The starting design was an antibody Fv directed at a bacterial Archease domain-containing protein.

Target sequence: MHELFEHTADLGLRATAPALDALFAEVAACLVSAMVEDPARVQPAQELQIEIAGADREFLLFDWLKELLLRFETDRMLFASFDVRVGEAGLTATVRGESFDPDRHTFAHEVKAITYHELKVIEVDGAWLAEVIVDI

Starting design: VH: EVQLVESGGGLVQPGGSLRLSCAASGFTSLLAWIHWVRQAPGKGLEWVASIFLYDGETYYADSVKGRFTISADTSKNTAYLQMNSLRAEDTAVYYCARMDFIEDVSGLQYWGQGTLVTVSS VL: DIQMTQSPSSLSASVGDRVTITCRASQSVKDYLAWYQQKPGKAPKLLIYSASSLQSGVPSRFSGSRSGTDFTLTISSLQPEDFATYYCQQNFLNPWTFGQGTKVEIK

Computed backbone of the complex, before any changes:
């Protein structure tokens, strides 16, 4: 489950999941929901592989979201699904999406950057919680 | 067998104070929102305040900011609404409600029975 | 704050009628919209979450849909126990605001 929250002039992403793999997928879905009005209209038409090194969970989450944002900024790529495997030395992911199509997709927020502000990945009550502030 | 029970309602004069309690049982997660929602006699629902139990993050309706304080004591499974500088327009049934963030249901699933607050001379 | 405007404020219908209640958000709330039923003297009950997902134990005659910032609660065949007031609520951004309510009366 994920939600958005207001943080001063910026926007917060919050997600929970039973495992780290699912958490990283859920935060990615949350990012897409911040960027477009109707994430369900993003089709899983194209597939790509992402590999990110890093042992620190919080910096790994930052780099994960930054990679997705970079793909949008450079290729206008929006993502519909995320198959993520988080290990001790990094993550691998299969992501599926499509290029932005103004007939099908409507922007919500212009996400300018992922930030380190209040960045967390923690285990609480047998589940995982992530929170990230993004610049808009 | 989860339950929310409000208490602490009553008659109070304008300018007075009351503290409402919301006792929870059968819940185990701090990844949850507690809300206070009020309903004036014959009127609709009005959101009042929220708290995220894990970190104590709070939000307030403009109509109560500076007068009301939401808090929680997670060791007692109880949330509170401290109401100060009460006005006649604060007269309502006050409900506590809960959304468990990990249950993947984006809505207020759990509600108490309500407690009546009457602000009158 | 995000304003939620419900329409109509009240209606009367017969058992078996199809009833439609609408709710409009003042800005996008995505699918973060819930519908509640409240009977006199009772706490509200969650019917629909995420715009269209049916809460467990709610009869299948209830459904929800979204078109942009317009949301619809539909009761496909009104039953006597559906006499109640219905509220929408957005839970996209705090404050999580309610609509003003729609009272459904059985003729």
């Amino acid at each position: 489950m994920h939600e958005l929250f207001e943080h001063t002039a910026d926007l917060g992403l919050r997600a929970t999941a039973p495992a780290l793999d699912a958490l990283f997928a859920e935060v990615a879905a949350c990012l897409v929901s911040a960027m477009v009005e109707d994430p369900a209209r993003v089709q899983p038409a194209q597939e790509l592989q992402i590999e990110i090194a890093g042992a620190d969970r919080e910096f790994l989450l930052f780099d994960w979201l930054k990679e997705l944002l970079l793909r949008f900024e450079t290729d206008r790529m929006l993502f519909a699904s995320f198959d993520v495997r988080v290990g001790e030395a990094g993550l691998t992911a299969t992501v599926r999406g499509e290029s932005f199509d103004p007939d099908r997709h409507t922007f919500a927020h212009e996400v300018k950057a992922i930030t380190y502000h209040e960045l967390k990945v923690i285990e609480v009550d047998g589940a995982w919680l992530a929170e990230v502030i993004v610049d808009i | 067998e989860v339950q929310l029970v409000e208490s602490g309602g009553g008659l109070v004069q304008p300018g007075g104070s009351l503290r409402l309690s919301c006792a929870a049982s059968g819940f185990t997660s701090l990844l949850a929102w507690i809300h206070w929602v009020r309903q004036a006699p014959g009127k609709g629902l009005e959101w009042v305040a929220s708290i995220f139990l894990y970190d104590g993050e709070t939000y307030y309706a403009d109509s109560v900011k500076g007068r009301f304080t939401i808090s929680a004591d997670t060791s007692k499974n109880t949330a509170y609404l401290q109401m100060n500088s009460l006005r006649a327009e604060d007269t309502a049934v006050y409900y506590c409600a809960r959304m468990d963030f990990i249950e993947d249901v984006s809505g207020l699933q759990y509600w108490g029975q309500g407690t009546l607050v009457t602000v009158s001379s | 704050d995000i304003q939620m405007t419900q329409s109509p404020s009240s209606l009367s219908a017969s058992v078996g009628d199809r009833v439609t209640i609408t709710c409009r958000a003042s800005q996008s709330v995505k699918d973060y919209l819930a519908w509640y039923q409240q009977k006199p003297g009772k706490a509200p009950k969650l019917l629909i979450y995420s715009a269209s997902s049916l809460q467990s134990g709610v009869p299948s005659r209830f459904s929800g849909s979204r078109s942009g910032t317009d949301f619809t609660l539909t009761i496909s065949s009104l039953q006597p126990e559906d006499f109640a007031t219905y509220y929408c609520q957005q839970n996209f951004l705090n404050p999580w605001t309610f609509g003003q309510g729609t009272k459904v009366e059985i003729k």

Residues are numbered sequentially along each chain, not by an antibody scheme, and HC and LC mark the binder's heavy and light chains. All structures and changes in binding described here were predicted by computation, and none was measured.

The heavy chain lay across the target's strands. HC L31 and Y54 covered a hydrophobic patch around target V124 and L129, HC W33 and E57 made polar contacts with target E3 and R14, and CDR-H3 rested on the N-terminal strand and T16. The light chain touched target L4 and E6, while LC S28, K30 and R66 gathered around E37 in an acidic target loop. Each design was made from, and compared with, the best so far, called the baseline.

## Design 1: HC L31F and Y54E

HC L31 in CDR-H1 had packed against target V124 and L129, and HC Y54 in CDR-H2 against these and I122. With both substituted, the design scored far below the baseline. The model could not place it reliably, so its contacts are unknown. A bulky ring and a charge on the same hydrophobic patch could each have been responsible.

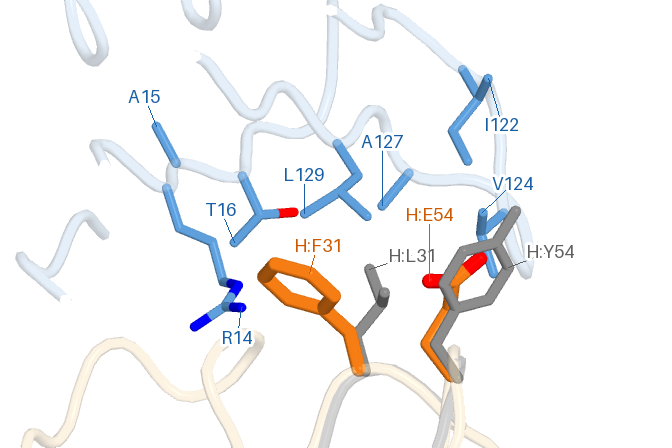
HC L31F and Y54E overlaid on the baseline pose near target I122, V124 and L129, with old side chains gray, new ones orange and target residues blue. Dashes in these pictures mark polar contacts in a single prediction; the text follows the consensus of the predictions, so the two can differ.

## Design 2: HC Y54V

This substitution exchanged the ring lying on target I122, V124 and L129 for a small branched side chain. Predicted affinity rose, and the design became the baseline. Valine gave up I122 but held V124 and L129, while HC F52 reached target L129 and HC D55 formed a salt bridge with target K120. The smaller residue may have let CDR-H2 settle closer.

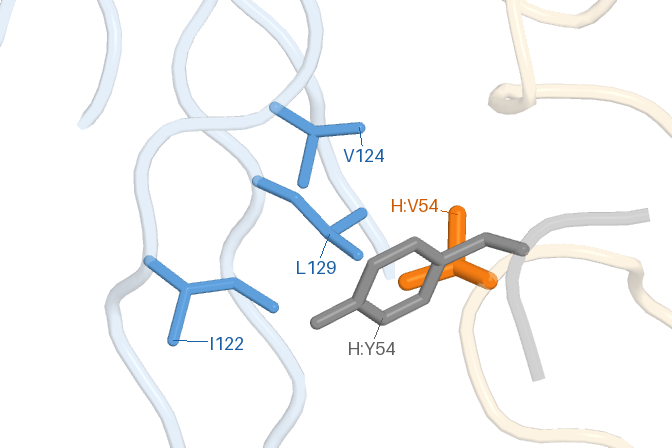
HC Y54V beside target I122, V124 and L129.

## Design 3: HC F101M and LC F92L

HC F101 in CDR-H3 had spanned target M1 to E3 and R14 to T16, and LC F92 in CDR-L3 had rested on target L4. The pair left the modelled interface about level, and the baseline stayed. Methionine lost target H2 and A15 but added a backbone hydrogen bond to T16, which HC L31 now also touched. LC L92 only grazed L4, so a gain and a loss may have cancelled.

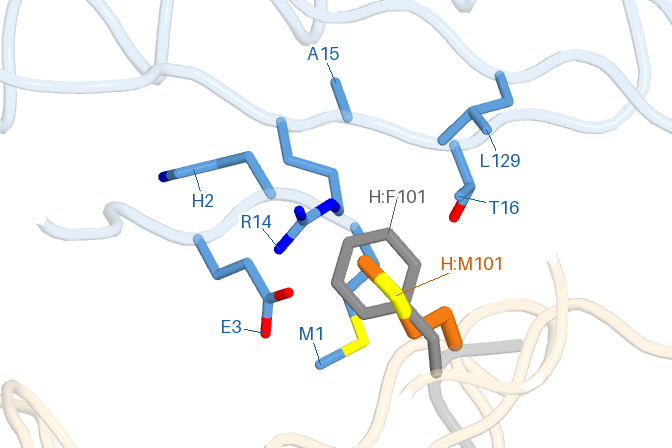
HC F101M among target M1, E3, R14 and T16.

## Design 4: HC D104E and LC S28Q

HC D104 in CDR-H3 had lain against target M1, and LC S28 in CDR-L1 had hydrogen-bonded to target E37. Lengthening both lowered predicted affinity. HC E104 still touched M1, but LC Q28 met E37 without a hydrogen bond. LC R66 also lost its salt bridge to E37, and LC L93 its contact with target F5. Disruption around E37 was the likelier cause, though neither substitution was tried alone.

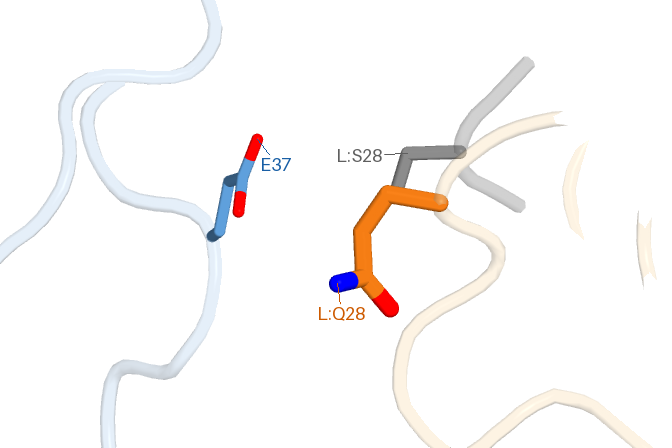
LC S28Q next to target E37.

## Design 5: HC T28H and W33F

In CDR-H1, HC T28 had only brushed target D125, whereas HC W33 had hydrogen-bonded to target E3. The design scored about even with the baseline and was not kept. Histidine remained peripheral, and phenylalanine, lacking the indole NH, simply packed on E3. At target R14, a hydrogen bond from HC Y59 replaced the salt bridge from HC E57, which also no longer lay near the like-charged target E131. These exchanges apparently balanced.

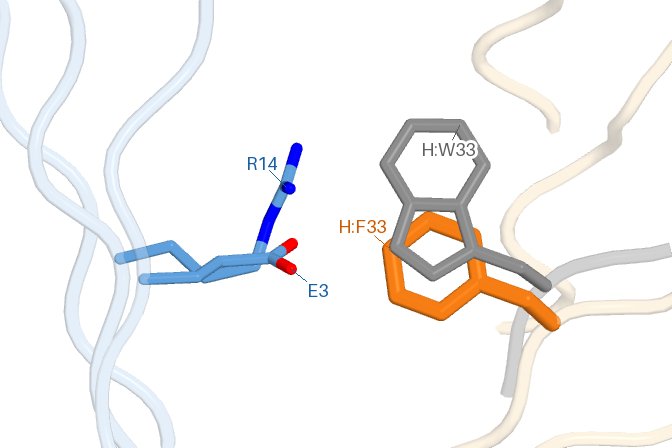
HC W33F with target E3 and R14.

## Design 6: HC F52Y and D55G

In CDR-H2, HC F52 had packed on target R14 and L129, and HC D55 had paired with target K120 while lying near E131. Predicted affinity fell sharply. No dependable pose emerged to explain why. The added hydroxyl may have fitted poorly, or glycine may have loosened the loop while removing its salt bridge.

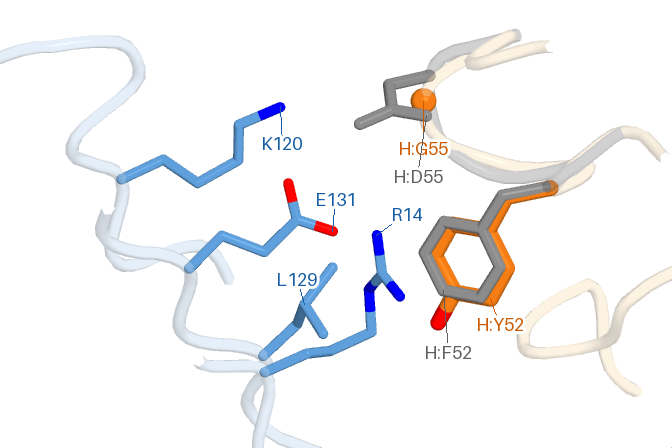
HC F52Y and D55G superimposed on the baseline pose near target R14, K120, L129 and E131.

## Design 7: HC I102L

HC I102 in CDR-H3 had touched target A127. Its isomer leucine scored below the baseline. It touched the same alanine, so the contacts did not explain the decline.

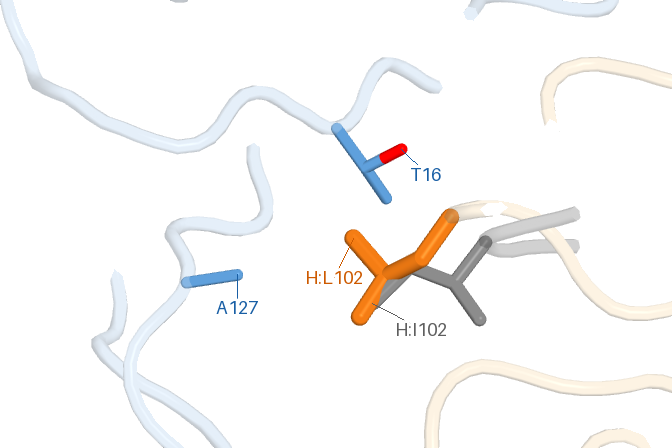
HC I102L near target T16 and A127.

## Design 8: HC F101M

The ring spanning target M1 to E3 and R14 to T16 was replaced again, this time with LC F92 intact. The modelled interface improved, giving a new baseline. As in design 3, methionine packed on M1, E3, R14 and T16, made a backbone hydrogen bond to T16, and was joined there by HC L31. Its flexibility probably let the main chain approach the strand. The comparison implied that LC F92L had offset this gain earlier.

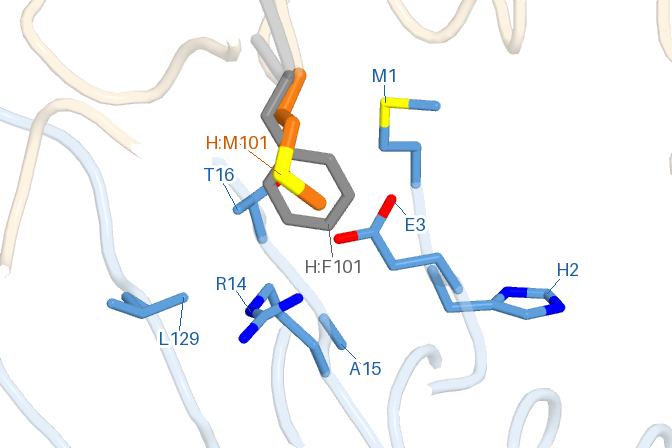
HC F101M with target M1, E3, R14 and T16.

## Design 9: HC V54M and LC D31K

HC V54 had covered target V124 and L129, and LC D31 in CDR-L1 had sat near the like-charged target D38. The design scored far below the baseline. Methionine kept only V124, and the new lysine found no stable partner. LC K30 gained a hydrogen bond to the backbone of target E37, but LC R66 lost its salt bridge there. Poorer hydrophobic cover and a rearranged E37 site may both have contributed.

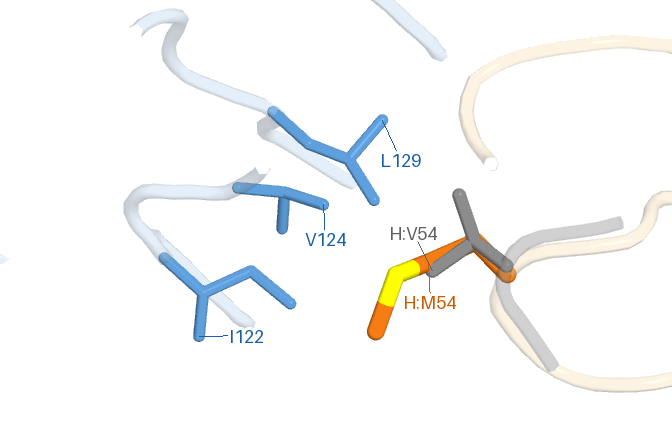
HC V54M beside target I122, V124 and L129.

## Design 10: LC K30V

LC K30 in CDR-L1 had rested against target S33, at the end of a helix. With valine in its place, predicted affinity fell. The new residue touched target E37 and P39, LC Y32 gained a hydrogen bond to target H2, and LC R66 switched its salt bridge from E37 to D38. LC S28 lost its hydrogen bond to E37. The long, positive lysine probably helped hold the light chain in register with this acidic loop.

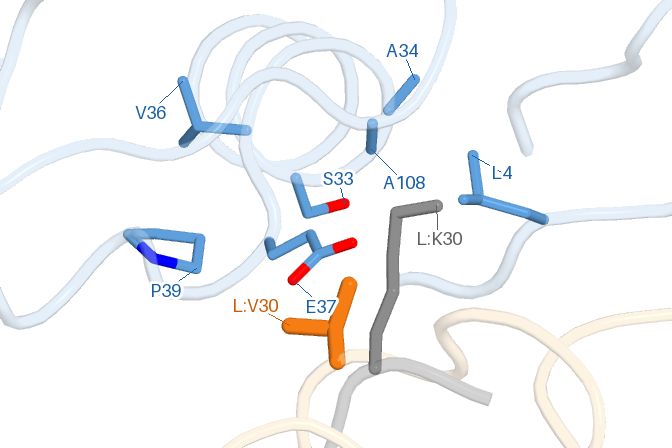
LC K30V near target S33, E37 and P39.

## Design 11: HC I102L, LC L93F and N94H

HC I102 had contacted target A127. In CDR-L3, LC L93 had packed on target F5 and E6, and LC N94 had skimmed E6. The modelled interface improved, and all three substitutions entered the baseline. LC F93 extended its packing to target L4 and L11, HC L102 added target A17, and LC H94 stayed marginal. Since HC I102L alone had been unfavorable, the ring's broader hydrophobic contact was a plausible explanation, although it was not isolated.

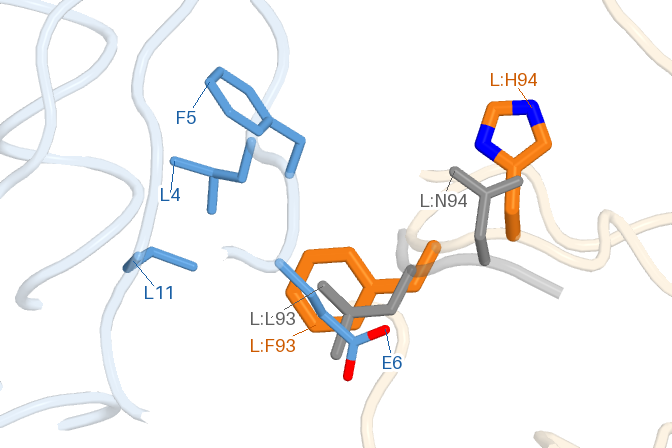
LC L93F and N94H with target L4, F5, E6 and L11.

## Design 12: HC L30H, V54A and LC K30N

HC L30 in CDR-H1 had made a backbone hydrogen bond to target D125, and HC V54 had packed on target V124 and L129. LC K30 had touched target E37 and bonded to the backbone of S33 and V36. This combination scored below the baseline. Histidine added a hydrogen bond to D125, but alanine hardly reached the hydrophobic patch. Asparagine bonded to the E37 backbone instead, and the salt bridge from LC R66 disappeared. These losses presumably outweighed the new bond.

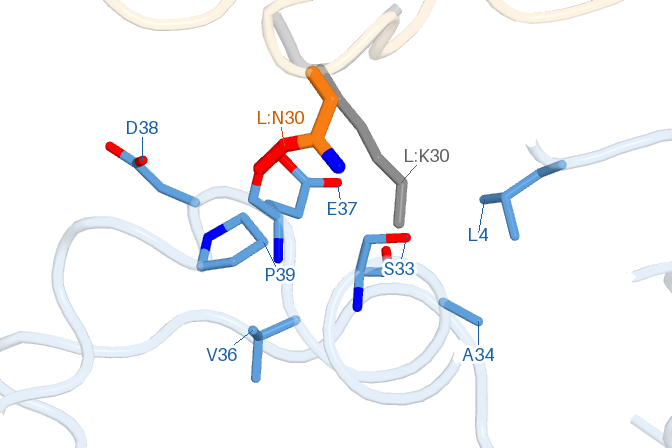
LC K30N near target S33, V36 and E37.

## Design 13: HC V54Y and LC Y32W

HC V54 had sat on target V124 and L129, while LC Y32 in CDR-L1 had made only glancing contact with target H2, E3, L4 and S33. Predicted affinity rose, and both substitutions were carried forward. The restored tyrosine regained target I122, tryptophan packed on H2 and L4, and HC D104 gained a hydrogen bond to the target M1 backbone. Valine had beaten tyrosine in design 2, so either the larger indole supplied the gain or the preference at HC 54 had shifted with its surroundings.

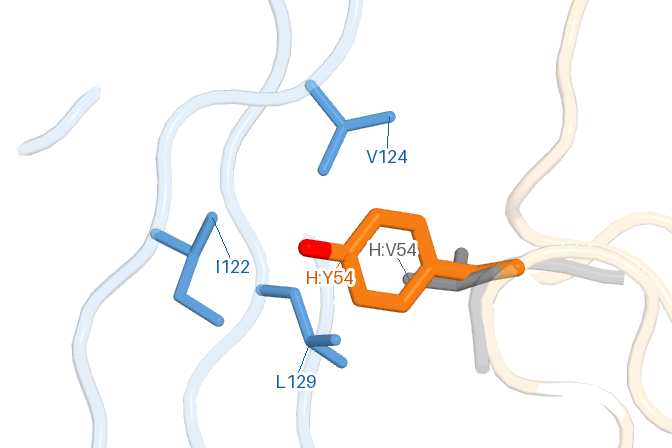
HC V54Y over target I122, V124 and L129.

## Design 14: HC L30Q and LC F92L

HC L30 now lay only loosely against target V124 and D125, and LC F92 packed on target L4. The design scored above the baseline and replaced it. HC Q30 recovered the backbone hydrogen bond to D125, LC L92 kept hold of L4, and LC K30 reached L4 too. Leucine may have fitted better than in design 3 now that LC W32 and F93 also bordered L4, but the credit could not be divided between the substitutions.

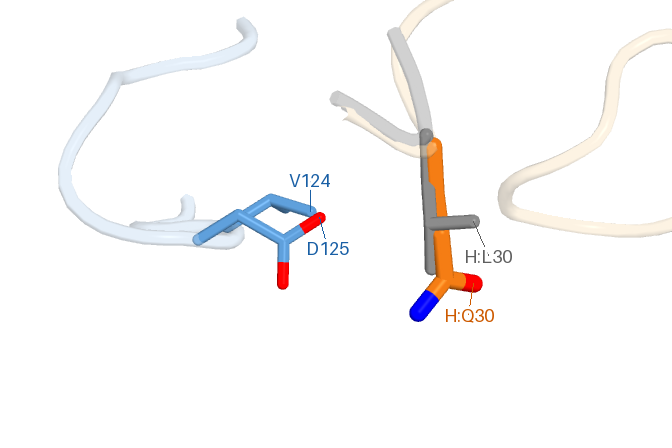
HC L30Q beside target V124 and D125.

## Design 15: HC Q30L, G56D and LC K30L

HC Q30 had bonded through the backbone to target D125, and HC G56 in CDR-H2 had no lasting contact. LC K30 had touched target L4 and hydrogen-bonded to the S33 backbone. The modelled interface deteriorated greatly. HC L30 kept the D125 bond and HC D56 found no partner. LC L30 moved to target E37, while LC W32 exchanged target S33 for E3. Loss of the lysine's anchoring was a likely factor, though replacing glycine could also have strained CDR-H2.

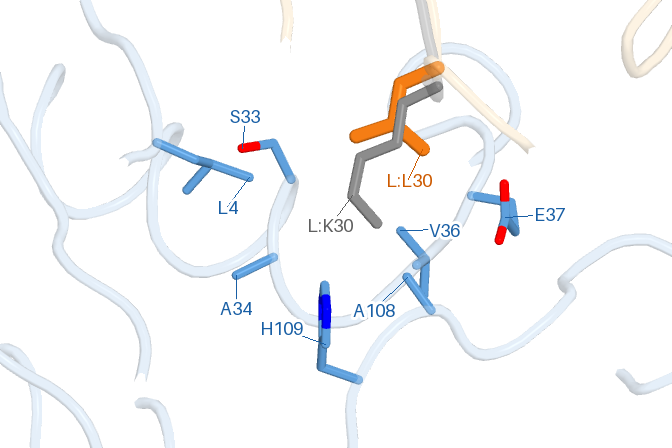
LC K30L among target L4, S33 and E37.

## Design 16: HC L102F, LC S28T and F93L

HC L102 had packed on target T16, A17 and A127, LC S28 had bonded to target E37, and LC F93 had covered target L4, F5, E6 and L11. Predicted affinity dropped steeply. Threonine preserved the E37 bond, but HC F102 merely grazed T16 and LC L93 retained only E6. LC K30 also left L4, and LC W32 shifted from target S33 to E3. Weaker hydrophobic packing by both chains probably accounted for the fall.

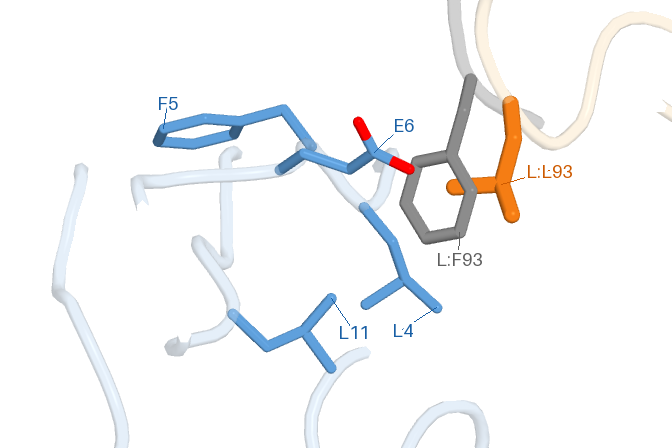
LC F93L with target L4, F5, E6 and L11.

## Design 17: HC W33Y, Y54E and LC S28A

HC W33 and LC S28 had hydrogen-bonded to target E3 and E37, respectively, and HC Y54 had covered target I122, V124 and L129. The result scored far below the baseline. HC Y33 bonded to target E3 and R14, and HC E54 paired with target K120 while still touching V124 and L129. However, the I122 contact, the LC S28 hydrogen bond and the salt bridge from HC E57 to R14 were lost, and LC W32 again traded target S33 for E3. As in design 1, a carboxylate on the hydrophobic patch was a plausible but unisolated cause.

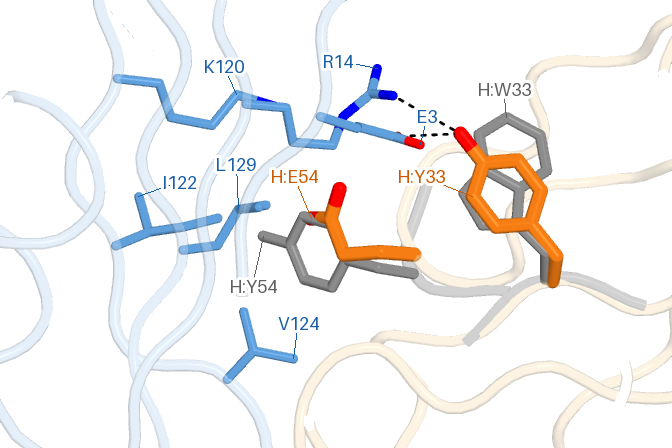
HC Y54E and W33Y near target E3, R14, K120, V124 and L129.

## The best design and the target's preferences

Design 14 was the best overall, scoring far above the start with a confidently modelled interface. It carried HC L30Q, F101M and I102L with LC Y32W, F92L, L93F and N94H, and HC 54 had returned to tyrosine.

Final design: VH: EVQLVESGGGLVQPGGSLRLSCAASGFTSQLAWIHWVRQAPGKGLEWVASIFLYDGETYYADSVKGRFTISADTSKNTAYLQMNSLRAEDTAVYYCARMDMLEDVSGLQYWGQGTLVTVSS VL: DIQMTQSPSSLSASVGDRVTITCRASQSVKDWLAWYQQKPGKAPKLLIYSASSLQSGVPSRFSGSRSGTDFTLTISSLQPEDFATYYCQQNLFHPWTFGQGTKVEIK

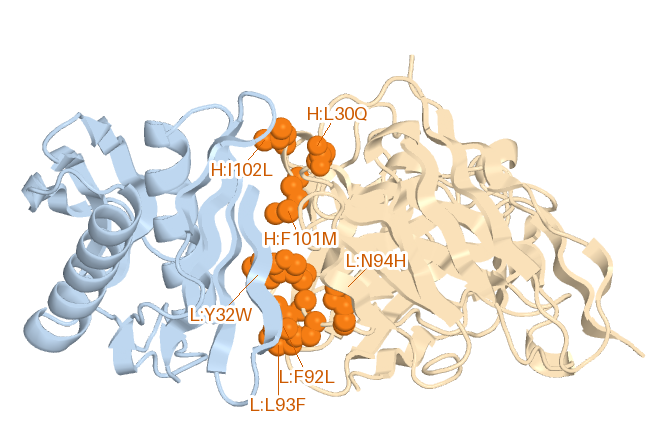
The final complex, with the target pale blue, the binder pale orange and side chains that differ from the start as orange spheres.

The predictions favored hydrophobic cover on the target's strands. Leucine at HC 31 and valine or tyrosine at HC 54 suited target V124 and L129, with phenylalanine at HC 52 on R14. Flexible methionine at HC 101 suited T16 and the N-terminus, and HC 102 did best in designs with an aliphatic side chain. Around target L4, the preferred combination was tryptophan at LC 32, leucine at LC 92 and phenylalanine at LC 93.

At the edges, the predictions favored a backbone hydrogen bond from HC 30 to target D125, a small hydroxyl at LC 28 and arginine at LC 66 for target E37, and lysine at LC 30 beside target S33. They argued against replacing that lysine or disturbing the bonds to E37, and, less directly, against glutamate, alanine or methionine at HC 54. New polar contacts did not rescue designs that gave up this packing or anchoring.